# An antibody Fv against a HicA family toxin

The target was a bacterial addiction module toxin of the HicA family.

Target sequence: MKPKKVIKVLERNGFIVHHTTGSHYILKKEKLRVTILYHNKDLKPGTLASIIKQAGLTVDEFLDLL

Starting Fv, with heavy (HC) and light (LC) chains each numbered sequentially: VH: QVQLVQSGAEVKKPGSSVKVSCKASGGTYRTYFFSWVRQAPGQGLEYLGWIFLSTGYTKYNEKFKGRVTITADKSTSTAYMELSSLRSEDTAVYYCARNAREPNTLGGTFAYWGQGTMVTVSS VL: DVVMTQSPLSLPVTLGQPASISCRSSQSLVKLFGLQQLYWFQQRPGQSPRRLIYKASNRDSGVPDRFSGSGSGTDFTLKISRVEAEDVGVYYCMQRAKNPRTFGQGTKLEIK

Predicted structure:
Amino acid sequence: MKPKKVIKVLERNGFIVHHTTGSHYILKKEKLRVTILYHNKDLKPGTLASIIKQAGLTVDEFLDLL
Amino acid sequence: QVQLVQSGAEVKKPGSSVKVSCKASGGTYRTYFFSWVRQAPGQGLEYLGWIFLSTGYTKYNEKFKGRVTITADKSTSTAYMELSSLRSEDTAVYYCARNAREPNTLGGTFAYWGQGTMVTVSS
Amino acid sequence: DVVMTQSPLSLPVTLGQPASISCRSSQSLVKLFGLQQLYWFQQRPGQSPRRLIYKASNRDSGVPDRFSGSGSGTDFTLKISRVEAEDVGVYYCMQRAKNPRTFGQGTKLEIK
């Protein structure tokens, strides 16, 4: 799962890319904040799991938004 | 206990449109996906599409793109499915279903189902 | 679209005997974290579908333990260890690995 796809899924959940700093995308929704290092490689499973949790989603909800 | 209550049966003429509603009640609601599925008499289940209640984001089965429109009203926790240009082959029971946001044992898609809405398309 | 193929389509079973339903997908249903995106539903005569099994092997709350799901990748099985009269109905597998979600043709379970 690449960062580009993860960002799209978070946008479908109502996150907005607030700004970027270098290769880091800062996404915000209400009080939630998620930072994603943008690159062209698959995210490591641990990093992906952490992003999903920080976004306030269950894995099932993340998969439904794909 | 979550309940999904659908609007009543409809009889429609070919070429017309139908809009079926699905209201969620009971339980805790926040991040909900409503899915629509139909079943022609004596046939299997066919997926139409889904809507994410909180943002209105939709995805459709491409087979029905252009004829099906799925919408929602957050204030009433209600999803709608509208099918246009009806044909006799659209005669079916239309079901809504919703995901659950529960512990691992009850989570995920199609956890709750509505009672179904019979739509009959006849001259 | 992912094609879901059930076997058998008609399943007459003697009360108290085991039953087994096969579901095969045209593509692997493994997703993030090794999760199998395969679901089983029961539809009793005149009723809405009811989810029995989620993610290939997990029973929903209130589903009797005589129901079990297994399999991975493209081959999945629903088993009923001892068929009871209330088990009569049509059983569907469904995949959530790809859009659109697709169902198998259904397996009609009957008491003979």

All structures and binding effects described here were predicted by computation, not measured in a laboratory.

## Step 1. HC 59, LC 32 and LC 39

HC K to I at position 59 was combined with LC L to S at position 32 and Y to I at position 39. Predicted affinity fell far below that of the starting design, which remained the reference, the best design so far.

HC K59 had hydrogen-bonded to the backbone of target L66, and LC L32 had nestled against target M1, L48, F62 and L63. Serine probably suited that greasy patch poorly, but the mutant could not be placed reliably, leaving the cause uncertain.

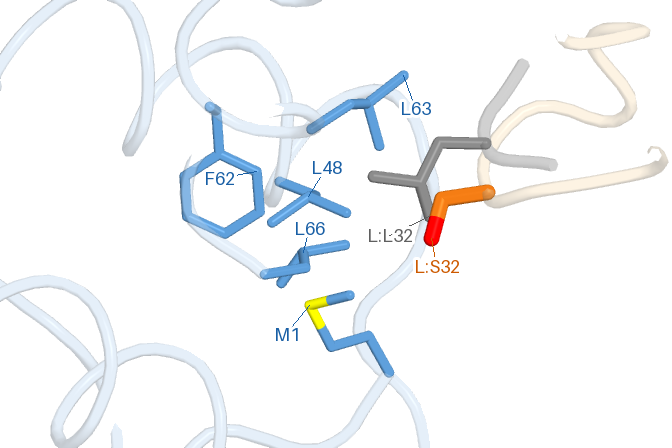
LC L to S at position 32, with the old side chain gray, the new one orange and target M1, L48, F62 and L63 blue. Dashes in these pictures mark polar contacts in a single prediction; only those that persist from model to model count as bonds in the text.

## Step 2. HC 101, HC 107 and LC 96

With HC R to S at position 101, HC G to S at position 107 and LC R to I at position 96, predicted affinity was lower.

HC R101 had formed a salt bridge with target E61, to which serine offered only a hydrogen bond. LC R96 had bridged target D60 and D64, whereas isoleucine merely grazed D64. The lost charge pairs plausibly mattered, though neither was tested alone.

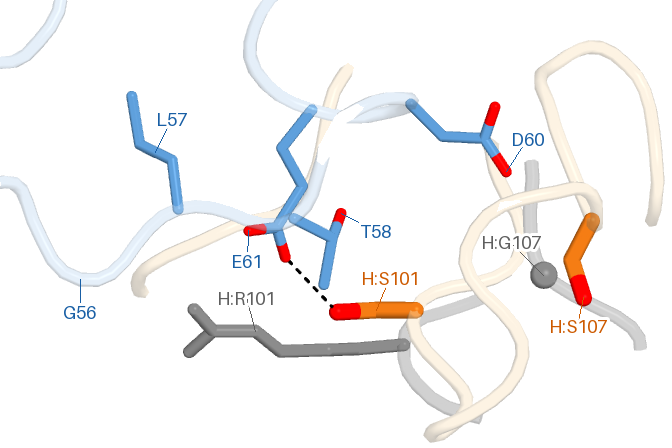
HC R to S at position 101 and G to S at position 107, near target D60 and E61.

## Step 3. HC 57, HC 101 and LC 37

HC Y to D at position 57, HC R to K at position 101 and LC Q to M at position 37 came out far behind in the prediction.

HC Y57 had engaged target R12, and HC R101 target G56 and E61. Lysine preserves charge with fewer hydrogen-bonding options, but no dependable model emerged to show what had gone missing.

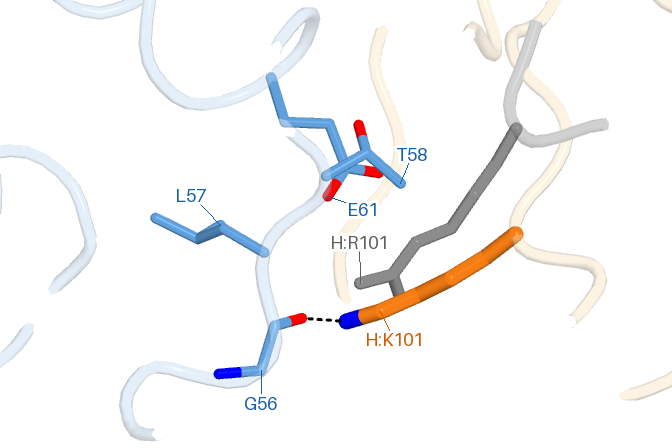
HC R to K at position 101, near target G56 and E61.

## Step 4. HC 57 and LC 37

HC Y to D at position 57 was paired with LC Q to E at position 37, and predicted affinity fell.

Aspartate replaced the tyrosine's hydrogen bond and packing against target R12 with a salt bridge, while LC E37 brought negative charge near target D60. Repulsion, lost packing or both may have outweighed the new bridge.

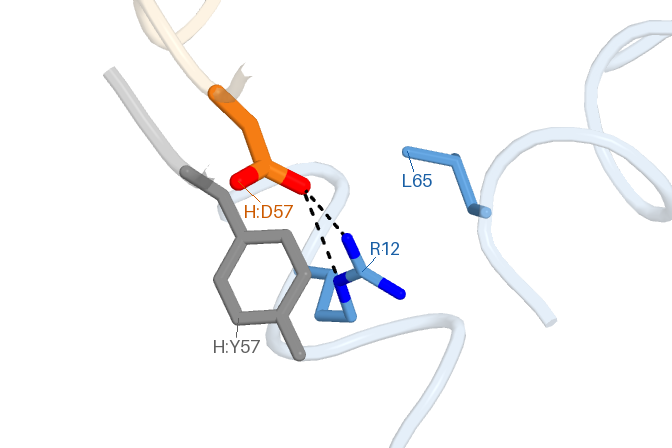
HC Y to D at position 57, with target R12 and L65.

## Step 5. LC 31 and LC 32

After LC K to H at position 31 and L to I at position 32, predicted affinity rose, and both mutations entered the reference.

LC H31 rested against target L63, which lysine had only brushed. LC I32 kept target L48, F62 and L63 but released M1. Better coverage of L63 may explain the gain, although the mutations were not separated.

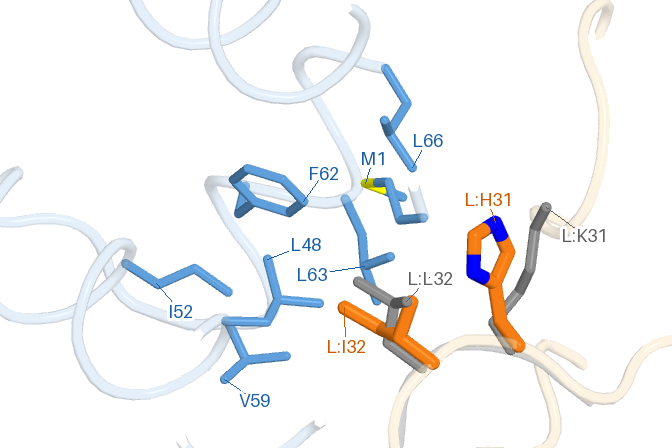
LC K to H at position 31 and L to I at position 32, with target M1, L48, F62 and L63.

## Step 6. HC 108

HC G to P at position 108 came out behind in the prediction.

The glycine backbone had hydrogen-bonded to target D60. Proline, which has no amide hydrogen to donate, made only glancing contact, and LC R96 lost its packing against target L63. This loop position may tolerate little beyond glycine.

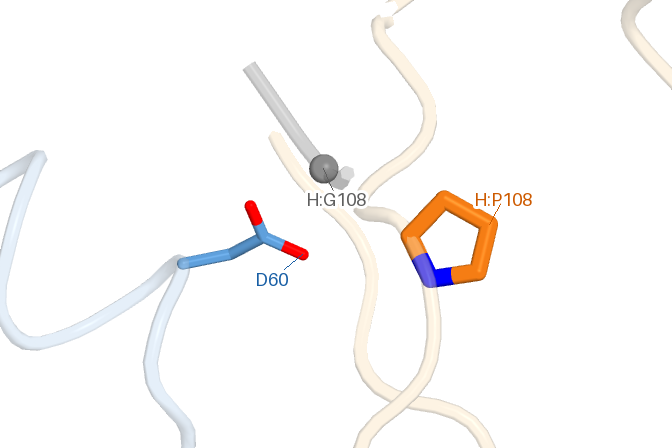
HC G to P at position 108 near target D60, with the old binder overlaid on the new pose.

## Step 7. LC 96

With LC R to Y at position 96, predicted affinity was lower.

Tyrosine hydrogen-bonded to target D64 and lay against it, but the arginine's salt bridges to D60 and D64 vanished. LC I32 also lost its packing against target L48. As with isoleucine earlier, a neutral side chain seemed a poor match for the paired acids.

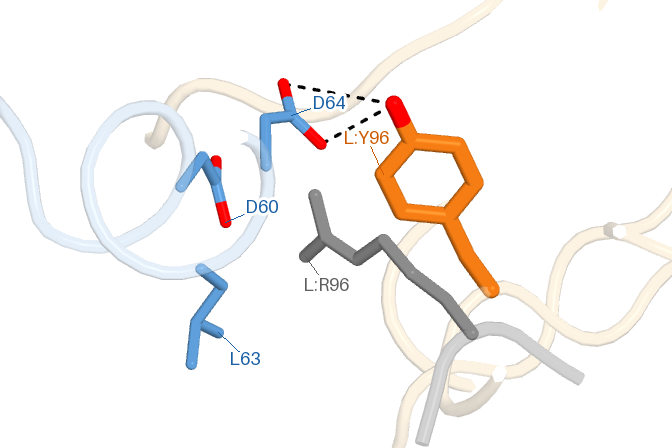
LC R to Y at position 96, with target D60, L63 and D64.

## Step 8. HC 55, HC 107 and LC 96

HC T to H at position 55 and G to A at position 107 accompanied LC R to Y at position 96. Predicted affinity fell steeply.

LC Y96 again gave up the salt bridges. HC T55 had hydrogen-bonded to the backbone of target R12 and touched N13, while histidine met G14 instead. Since tyrosine alone had cost less, the HC mutations probably deepened the loss.

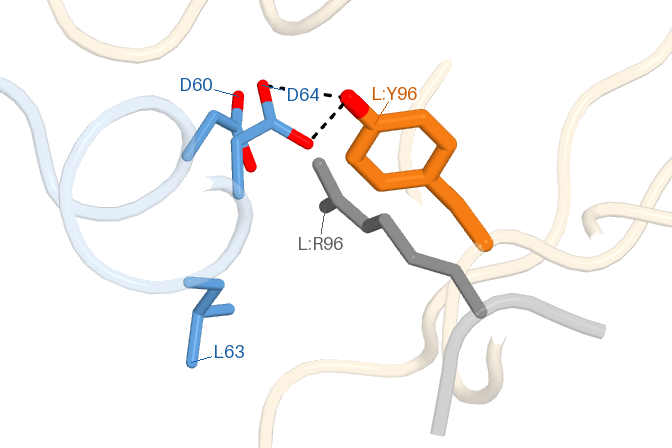
LC R to Y at position 96, beside target D60, L63 and D64.

## Step 9. HC 31, HC 32 and HC 54

The HC received T to N at position 31, Y to L at position 32 and S to Q at position 54. This design came out ahead in the prediction and became the reference.

HC N31 hydrogen-bonded to and packed against target E61, where threonine had made no lasting contact. HC Q54 hydrogen-bonded to target K29, which serine had scarcely reached. HC position 32 stayed disengaged. The longer amides probably extended the interface, though neither was isolated.

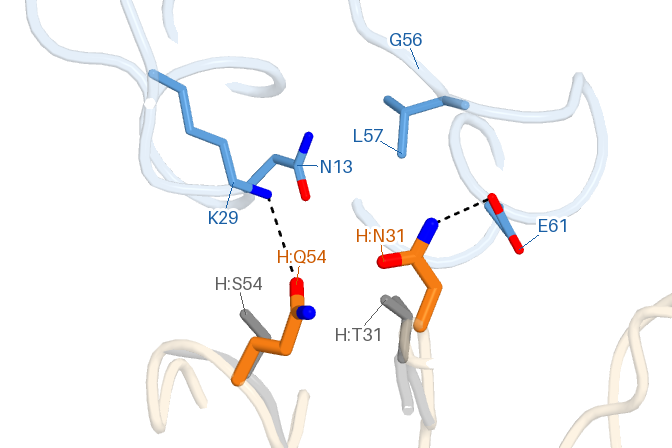
HC T to N at position 31 and S to Q at position 54, with target K29 and E61.

## Step 10. HC 55, LC 33 and LC 101

For HC T to I at position 55, LC F to H at position 33 and LC R to Y at position 101, predicted affinity was much lower.

LC F33 had covered target P45, L48, A49, I52 and V59, and LC R101 had paired with D64. The Fv now docked differently, with HC I55 against target P45 and L48, LC H33 skimming R12 and LC Y101 unengaged. Losing hydrophobic and charged anchors together may have unseated it.

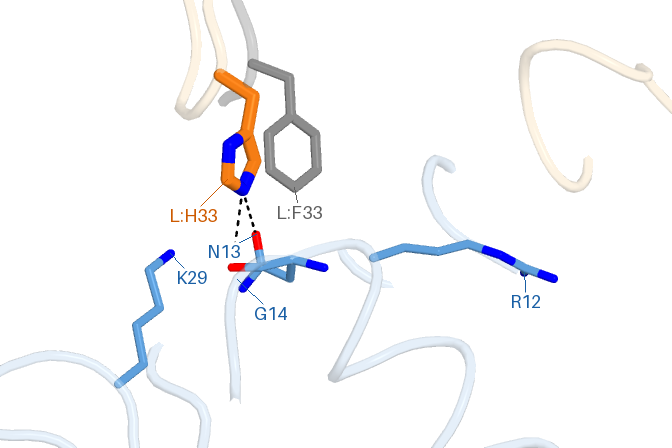
LC F to H at position 33 near target R12 and N13, with the old binder overlaid on the new pose.

## Step 11. HC 108

Following HC G to R at position 108, predicted affinity fell.

Arginine formed no salt bridge with target D60, only brushing it as glycine did in this reference. Meanwhile HC R101 lost contacts with target G56 and T58. Like proline, the larger residue may have disturbed the loop.

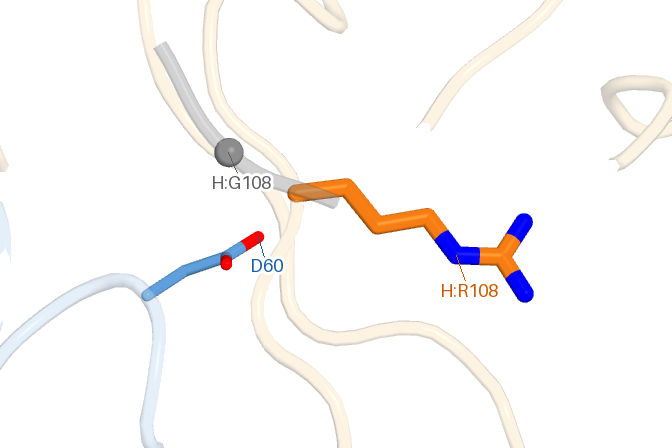
HC G to R at position 108, near target D60.

## Step 12. LC 33

LC F to M at position 33 came out behind in the prediction.

Methionine retained packing against target A49 and V59 but not P45, L48 or I52. The flexible chain apparently could not cover this nonpolar surface as the broad ring had.

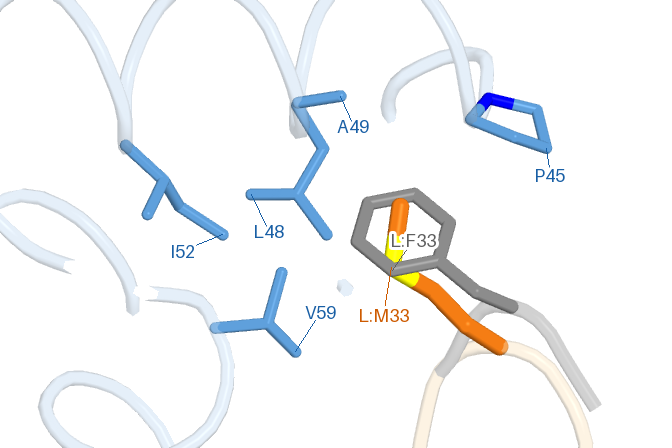
LC F to M at position 33, with target P45, L48, A49, I52 and V59.

## Step 13. HC 52 and LC 32

HC F to N at position 52 and LC I to L at position 32 gave lower predicted affinity.

Asparagine hydrogen-bonded to target N13 and the R12 backbone but surrendered the ring's packing against N13 and L65. LC L32 regained target M1 and kept its other partners, so the missing ring was the likelier cause.

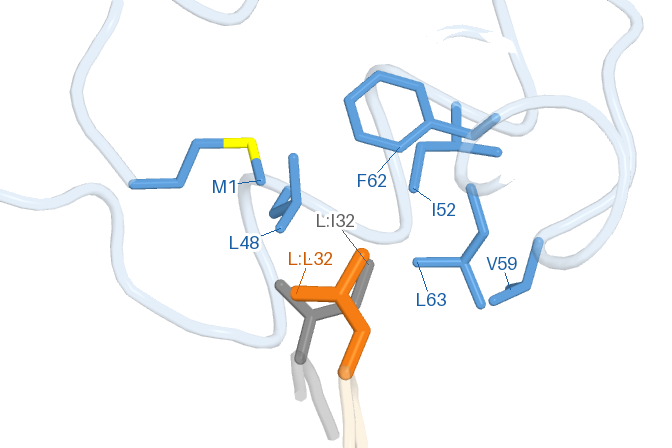
LC I to L at position 32, with target M1, L48, F62 and L63.

## Step 14. HC 52

HC F to Y at position 52 gave higher predicted affinity and was carried into the reference.

Tyrosine preserved the packing against target N13 and L65 while adding a hydrogen bond to N13. Set beside asparagine, this suggested that a polar contact helped here provided the ring stayed.

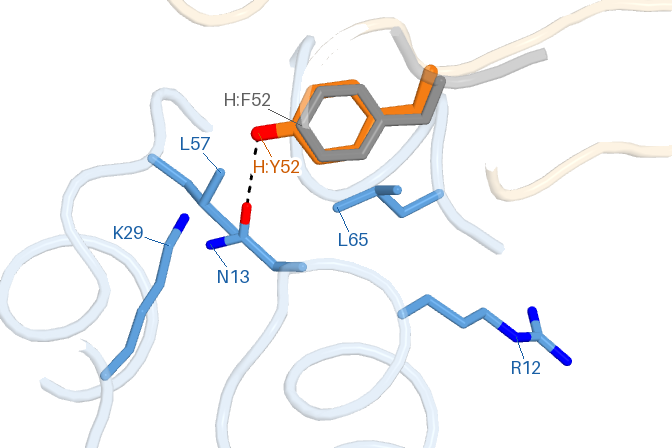
HC F to Y at position 52, with target N13 and L65.

## Step 15. HC 31, HC 57 and LC 32

HC N to S at position 31, HC Y to A at position 57 and LC I to L at position 32 were made together. Predicted affinity fell.

Serine lost the asparagine's hydrogen bonds to target G56 and E61. Alanine still touched target R12 but could not replace the tyrosine's hydrogen bond. These losses probably outweighed any benefit from LC L32 reaching target M1.

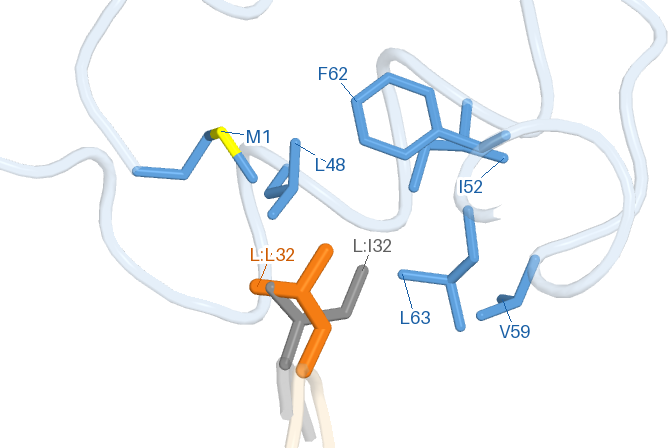
LC I to L at position 32, beside target M1, L48, F62 and L63.

## Step 16. LC 32

With LC I to T at position 32, the design came out behind in the prediction.

Isoleucine had fitted against target L48, F62 and L63, whereas threonine only skimmed M1, L48 and L63. It was probably too small and polar for this patch, consistent with the earlier serine.

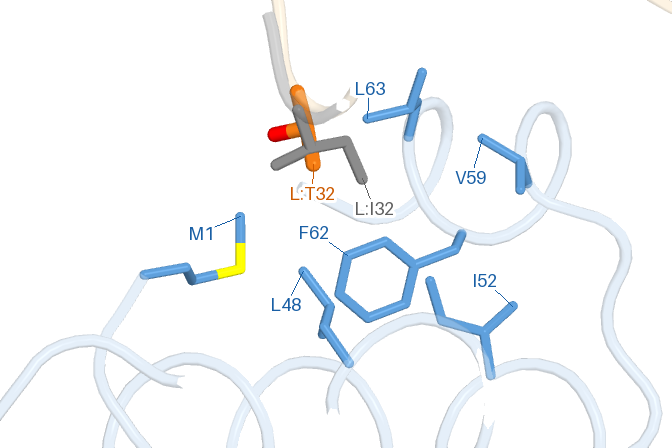
LC I to T at position 32, with target M1, L48, F62 and L63.

## What the predictions favored

The best design was the reference from step 14, with predicted affinity far higher than at the start. It carried HC N31, L32, Y52 and Q54, and LC H31 and I32.

Final sequence: VH: QVQLVQSGAEVKKPGSSVKVSCKASGGTYRNLFFSWVRQAPGQGLEYLGWIYLQTGYTKYNEKFKGRVTITADKSTSTAYMELSSLRSEDTAVYYCARNAREPNTLGGTFAYWGQGTMVTVSS VL: DVVMTQSPLSLPVTLGQPASISCRSSQSLVHIFGLQQLYWFQQRPGQSPRRLIYKASNRDSGVPDRFSGSGSGTDFTLKISRVEAEDVGVYYCMQRAKNPRTFGQGTKLEIK

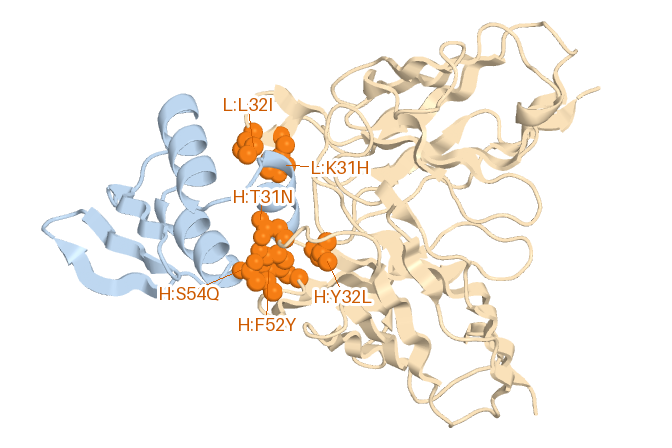
The final complex, with the target pale blue, the binder pale orange and side chains differing from the start as orange spheres.

On the target's nonpolar patch around L48, V59, F62 and L63, the predictions favored phenylalanine at LC 33 and a sizeable aliphatic residue at LC 32, with LC H31 alongside. At target D60, E61 and D64, they favored positive partners, supplied by HC R101 and LC K55, R96 and R101, with the clearest evidence for LC R96.

Around target R12, N13 and L65, the preferred residues both packed and hydrogen-bonded, as HC Y52, T55 and Y57 did. HC F33 and W50 covered target D64 and L65 but were never varied. Amides at HC 31 and 54 appeared useful for reaching target E61 and K29.

The predictions disfavored small or polar residues on the nonpolar patch, neutral replacements for the arginines, proline or arginine at HC 108, and possibly an acid near target D60. Designs that traded an interface ring for a polar contact came out behind, while keeping the ring and adding a hydrogen bond came out ahead.